# Fitting a minibinder to a 2Fe-2S cluster binding domain

The starting design is a 74-residue minibinder that lays one strand across the loops and a helix of its target, a 2Fe-2S iron-sulfur cluster binding domain-containing protein from Actinomycetes.

Target: MTFTVEETGRELVLDASGHATLMQVAVEADVPGIVGECGGEMTCGTCHVHVESTPAGYTAARSHDEEDMLEVVDAPAPGSRLACQLPVTPAVAGLRLRVPAPS

Starting design: QELFLRVDGEEGFLTVRDLPPGRAYARVVVLMTYDNGDRWWPIRLWYVPRSAPRADLPFTFLAPPTRVRVEVRD

In silico complex, binder last:
Amino acid sequence: MTFTVEETGRELVLDASGHATLMQVAVEADVPGIVGECGGEMTCGTCHVHVESTPAGYTAARSHDEEDMLEVVDAPAPGSRLACQLPVTPAVAGLRLRVPAPS
Amino acid sequence: QELFLRVDGEEGFLTVRDLPPGRAYARVVVLMTYDNGDRWWPIRLWYVPRSAPRADLPFTFLAPPTRVRVEVRD
Repeated sequence: MTFTVEETGRELVLDASGHATLMQVAVEADVPGIVGECGGEMTCGTCHVHVESTPAGYTAARSHDEEDMLEVVDAPAPGSRLACQLPVTPAVAGLRLRVPAPS
Repeated sequence: QELFLRVDGEEGFLTVRDLPPGRAYARVVVLMTYDNGDRWWPIRLWYVPRSAPRADLPFTFLAPPTRVRVEVRD
């Protein structure tokens, strides 16, 4: 799966195996702009990403808590998600996420 | 409105008083930074009734932040 970092223009192709969420993948790989402050237990804005493309068979439900937090993040977009709410599944291989630049 | 914020290491405590008239609930947001204000992340969000004269909101951080800010949004 791929992270693109808007601020730097970097593209990171990462192996998601061994992690529960895409936030954990990003934190392990030191993806710029992904902090993971809440550790995934609470919904917070430190793992905000834009979904650029979603592979076939990949789904992730959105809670009301995620929806509420996404209303207060910097640089919101229609594809905005919290990476702690994006599970690692067998379908994740083609997933592309963008880390938005600060506005 | 009056906002009183205390941060001690990984512990925070926010008091909100005298919210101005508006929607039935205010969104109270705690934001943090690690870089002296170059980038702010929202870490906590509460819905506080505007009819309440006072709300006491304890919270924690995973690690001590550099700076903390509070915003009240409608």

On that central strand, binder P42 forms a backbone hydrogen bond with target G45 and nestles against target M69, V72 and V73. Binder W41, I43, R44, L45 and Y47 extend the contact, while arginines at the edges add polar links. All structures here, and all verdicts on whether binding rises, falls or holds, are computed rather than measured.

## Step 1: W to Y at position 41, R to M at position 44

Q: What do a smaller aromatic and an uncharged side chain do on the central strand?

A: They are predicted to strengthen binding, and both are kept. Y41 retains tryptophan's contacts with target V35 and T46 and adds a hydrogen bond to the target's G33 backbone. Binder M44, like arginine, rests against target M42, plausibly a better nonpolar match. Binder R39 also gains a salt bridge to target E7. Neither change can be credited alone.

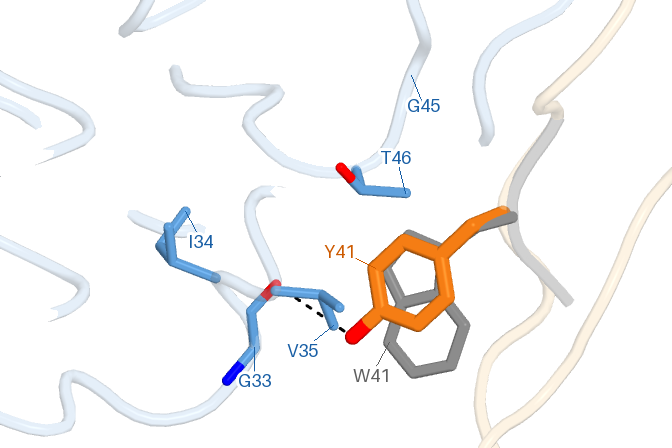
W to Y at position 41, with the old side chain gray, the new one orange, and target residues including G33, V35 and T46 blue. Each close-up shows one of several predicted models, with close polar atoms joined by dashes; some don't hold up in repeat predictions, and the text doesn't count them.

## Step 2: D to R at position 38

Q: How does reversing this loop's charge compare with the best design so far?

A: It is predicted to be advantageous and is carried forward. Aspartate only grazes target P102, whereas arginine forms a salt bridge with target E7. A long, positive side chain appears to suit this acidic neighbor.

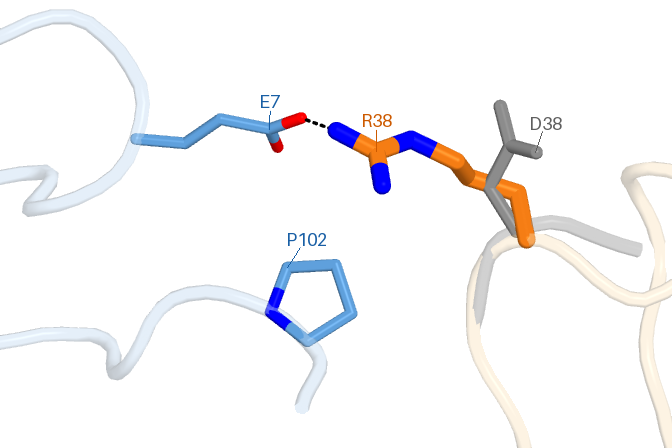
D to R at position 38, beside target E7 and P102.

## Step 3: P to V at position 42, L to Q at position 62

Q: What follows from a branched strand residue and a polar loop residue?

A: Predicted binding weakens sharply, so neither is kept. Proline sits against target G45 and its nonpolar neighbors, and leucine against target E37. The variant cannot be placed reliably, leaving its contacts unknown.

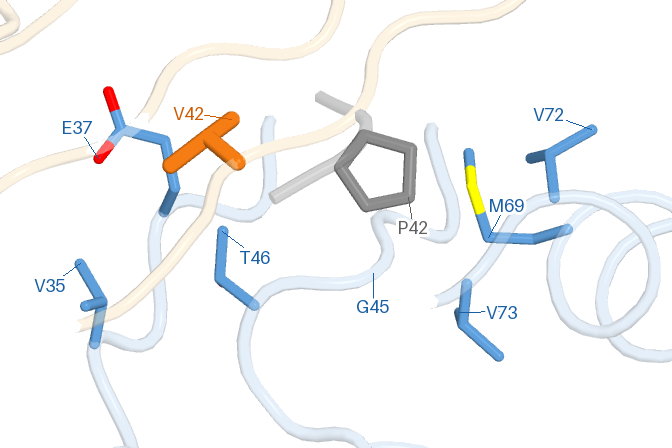
P to V at position 42, overlaid on the earlier pose near target G45, M69 and V72.

## Step 4: R to H at position 27, R to Y at position 39

Q: How do rings fare in place of these arginines?

A: They are predicted to be very damaging and are dropped. R27, on a neighboring strand, pairs with target E71, and loop residue R39 with target E7. No dependable pose emerges, but tyrosine and a mostly neutral histidine would be poor salt-bridge partners.

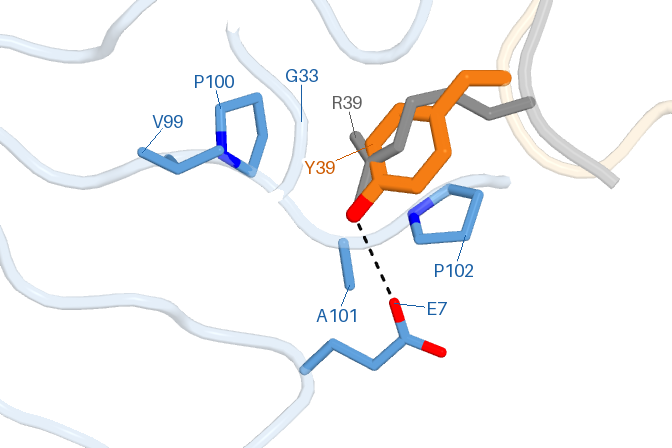
R to Y at position 39, near target E7, P100 and P102.

## Step 5: Y to F at position 34, P to W at position 42

Q: What if a loop sheds a hydroxyl while the strand takes a large ring?

A: The pair is predicted to weaken binding greatly and is set aside. Phenylalanine cannot supply tyrosine's hydrogen bond to target E37, and tryptophan may crowd proline's place by target G45. With the pose uncertain, both explanations are inferences.

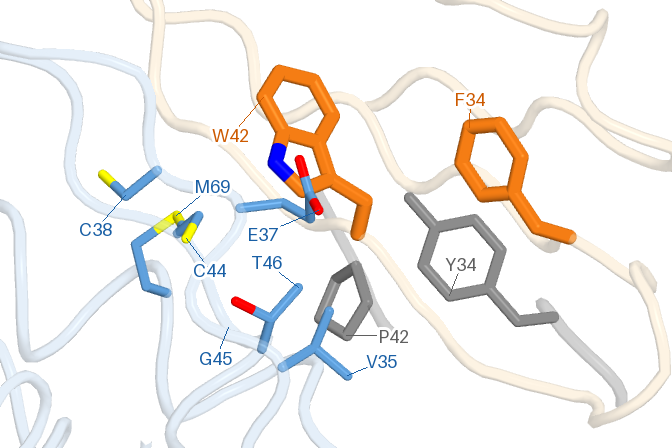
Y to F at position 34 and P to W at position 42, near target V35, E37 and G45.

## Step 6: L to W at position 45

Q: What does extra bulk do farther along the central strand?

A: It is predicted to be highly damaging, so leucine stays. Leucine lies against D68 and M69 on the target helix. Tryptophan yields no trustworthy placement and may simply be too large there.

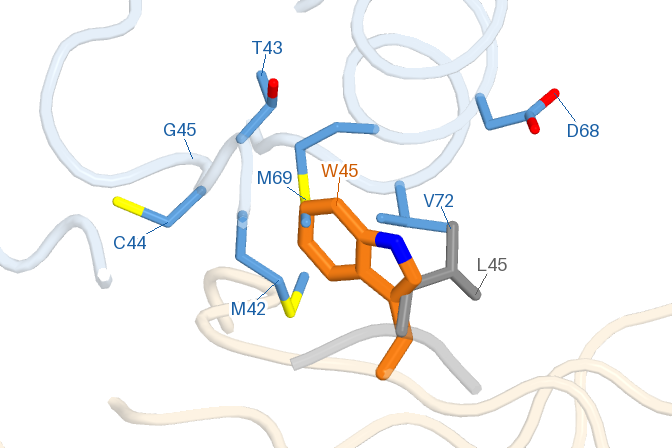
L to W at position 45, overlaid on the earlier pose near target D68 and M69.

## Step 7: R to S at position 38, P to Y at position 42

Q: How does a short loop residue combine with a central aromatic?

A: Binding is predicted to weaken greatly, and both changes are discarded. Serine only brushes target E7 and P32, losing the salt bridge. The binder shifts, with Y42 meeting target C44 and T46 instead of proline's partners. Hydrogen bonds from binder Y34 and R39 to target E37 and P100 also disappear, and new contacts elsewhere apparently fail to compensate.

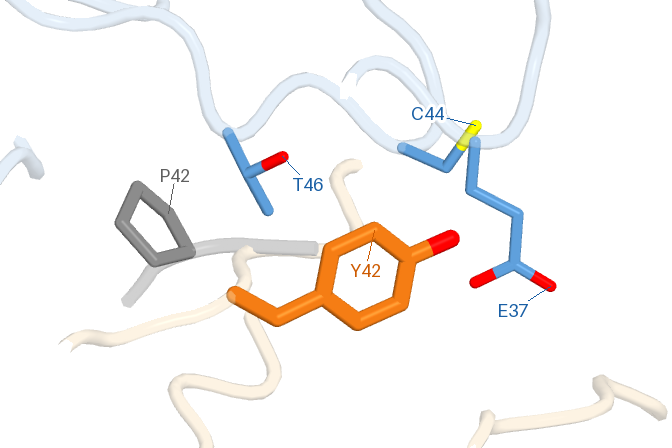
P to Y at position 42, with the old binder overlaid on the new pose near target C44 and T46.

## Step 8: R to E at position 38, L to A at position 45

Q: What comes of an acidic loop residue and a trimmed strand residue?

A: Together they are predicted to be severely damaging and are not adopted. The pose is unresolved, but glutamate may repel arginine's former partner, target E7, while alanine probably covers less of target D68 and M69.

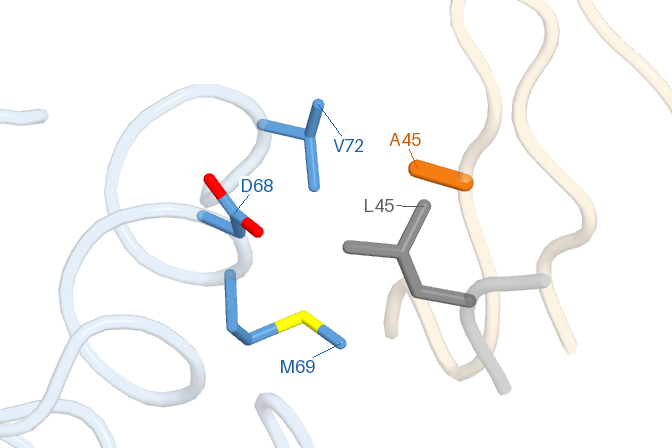
L to A at position 45, near target D68, M69 and V72.

## Step 9: P to L at position 42

Q: What happens when only the proline changes, to another nonpolar residue?

A: This is predicted to weaken binding drastically, so proline remains. Leucine gives no reliable pose, and nonpolar character alone seems insufficient. Proline's compact ring may both fit target M69, V72 and V73 and shape the backbone for bonding to target G45.

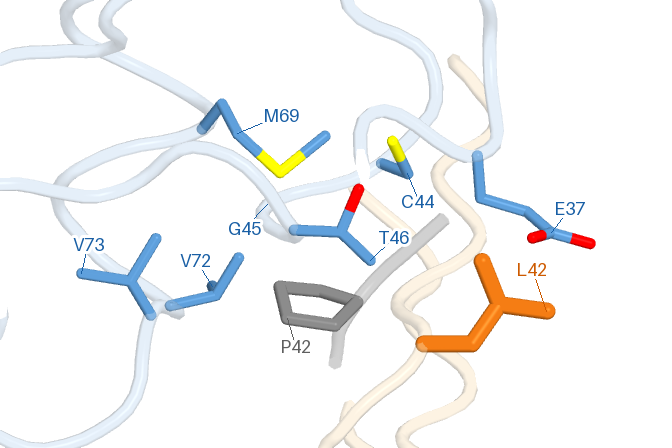
P to L at position 42, among target G45, M69, V72 and V73.

## Step 10: R to E at position 27, R to L at position 39

Q: What if one arginine turns acidic and another nonpolar?

A: The combination is predicted to be very damaging, and both arginines stay. Although the new contacts are uncertain, glutamate could repel target E71, and leucine cannot form arginine's salt bridge with target E7.

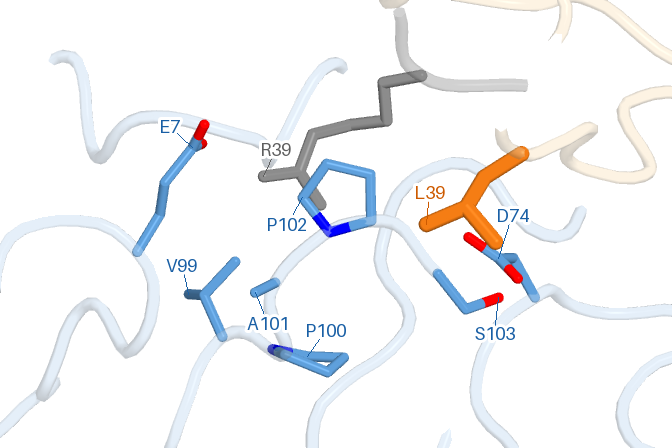
R to L at position 39, overlaid on the earlier pose near target E7 and P100.

## Step 11: R to K at position 27, L to Y at position 45

Q: How does a charge-preserving change fare alongside a new aromatic?

A: Predicted binding is much weaker, and neither is retained. No convincing pose is found. Lysine could in principle still pair with target E71, while tyrosine may be too bulky beside target D68 and M69, echoing step 6. Their effects are not separated.

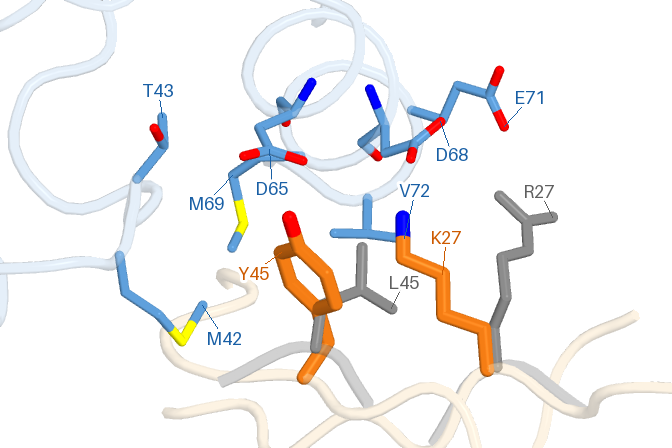
R to K at position 27 and L to Y at position 45, overlaid on the earlier pose near target D68, M69 and E71.

## Step 12: T to A at position 60, R to K at position 73

Q: What do two modest changes on other strands do?

A: They are predicted to be strongly damaging and are left behind. Alanine gives up threonine's faint contact with target E37. Lysine loses arginine's hydrogen bond to the target's E71 backbone and only skims target V72. Binder R39 also leaves target G33. These small losses do not fully explain so large an effect.

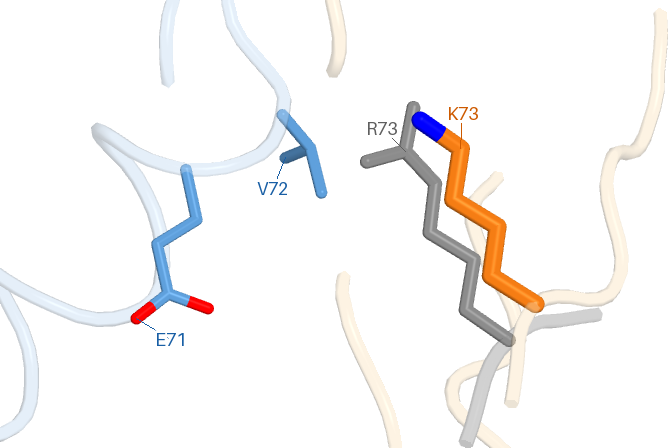
R to K at position 73, beside target E71 and V72.

## Step 13: Y to R at position 34, P to A at position 42

Q: What about a positive loop residue with a small central one?

A: This pairing is predicted to weaken binding severely and is rejected. Its placement is unclear. Arginine may not reproduce tyrosine's fit against target V35 and E37, and alanine lacks proline's rigidity beside target G45.

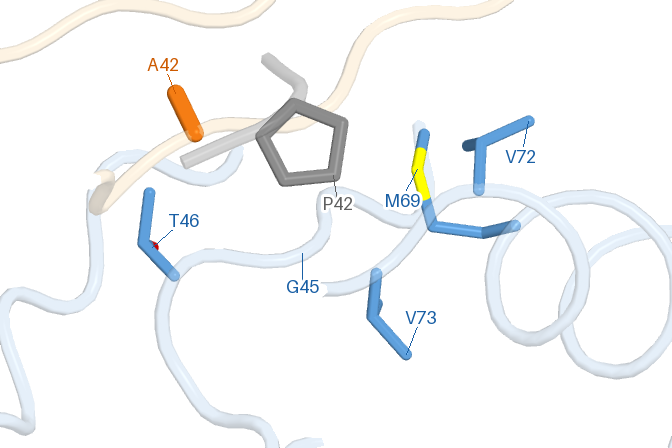
P to A at position 42, overlaid on the earlier pose near target G45 and V72.

## Step 14: Y to N at position 34, P to R at position 42

Q: How do an amide and a long, charged side chain fare at those positions?

A: They are predicted to be highly damaging, leaving the best design so far unchanged. No credible pose results. Asparagine may fall short of target V35 and E37, while arginine would bring charge into proline's largely nonpolar surroundings.

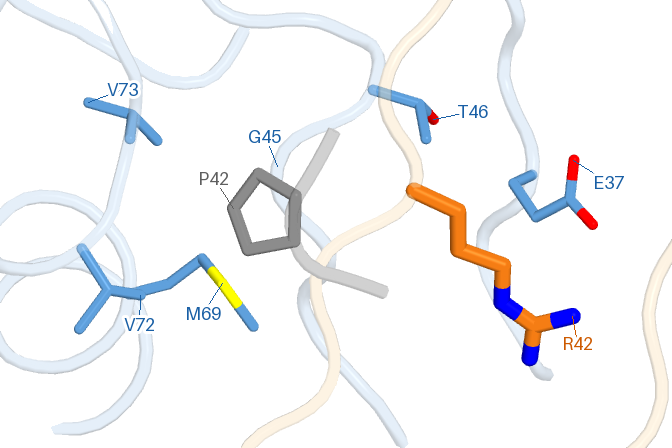
P to R at position 42, overlaid on the earlier pose near target M69, V72 and V73.

## Step 15: Y to S at position 41, R to L at position 73

Q: What happens when one strand gives up a ring and another a charge?

A: The changes are predicted to weaken binding and are not kept. Serine still touches target T46 but loses target G33 and V35. Leucine preserves contact with target V72 without arginine's hydrogen bond. Binder R39 loses its bridge to target E7, and new links from binder R27 and Y47 to target D68 and D65 seem insufficient to compensate.

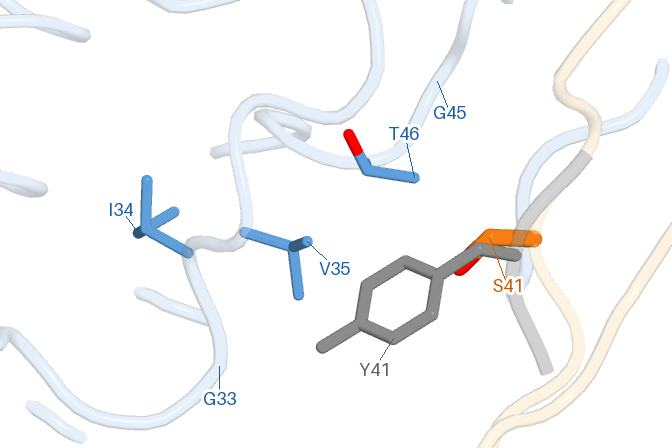
Y to S at position 41, near target G33, V35 and T46.

## Step 16: L to E at position 62, A to R at position 63

Q: What do adjacent opposite charges do in this loop?

A: They are predicted to strengthen binding greatly, and both are kept. E62 retains the backbone hydrogen bond to target E37 but not leucine's packing. Where alanine has no stable contact, R63 leans on target V35 and bonds to target E37 through its own backbone. Binder Y47 gains packing against target D68, while binder Y34 loses its hydrogen bond to target E37. Better loop anchoring may explain the gain, though neither change is tested alone.

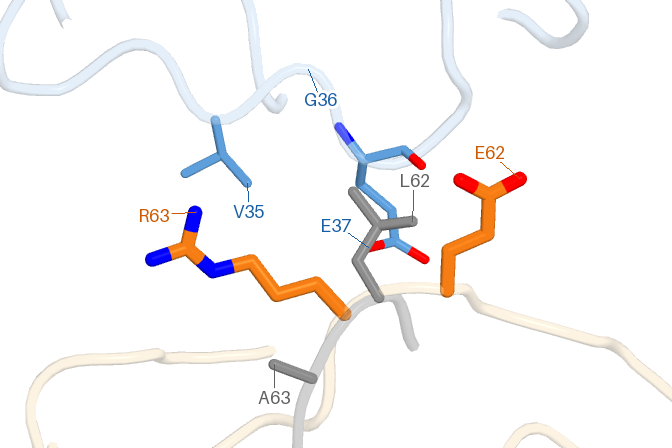
L to E at position 62 and A to R at position 63, beside target V35, G36 and E37.

## The resulting design

The best design overall carries the changes from steps 1, 2 and 16. It has a confidently modelled interface and is predicted to bind far better than the start.

Final design: QELFLRVDGEEGFLTVRDLPPGRAYARVVVLMTYDNGRRWYPIMLWYVPRSAPRADLPFTFERPPTRVRVEVRD

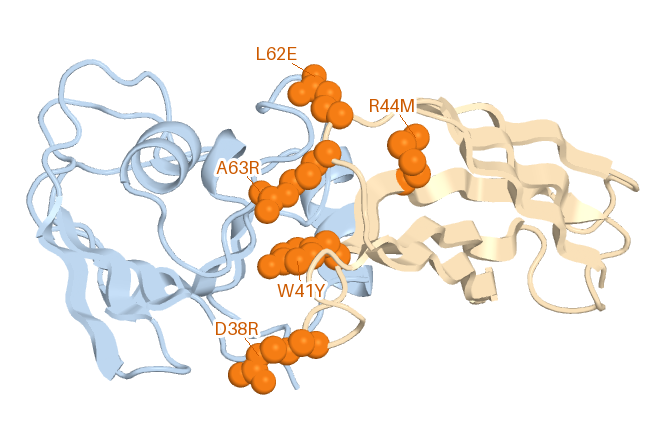
The whole complex, with the target pale blue, the binder pale orange and side chains that differ from the start as orange spheres.

## What this target wants from a binder

The predictions favor a closely fitted central strand: proline at 42 against target G45 and its nonpolar neighbors, medium-sized leucine at 45 against the target helix, and tyrosine at 41 reaching target G33, accompanied by methionine at 44.

Around it, they favor arginines at 38 and 39 for target E7, at 27 for target E71, and at 73 beside target V72. Binder Y34 and the E62 and R63 pair cover target V35 and E37.

They most clearly disfavor replacing binder P42 or putting tryptophan at 45. Paired changes also argue, less directly, against shrinking binder Y41 or L45 and against replacing the arginines at the edges.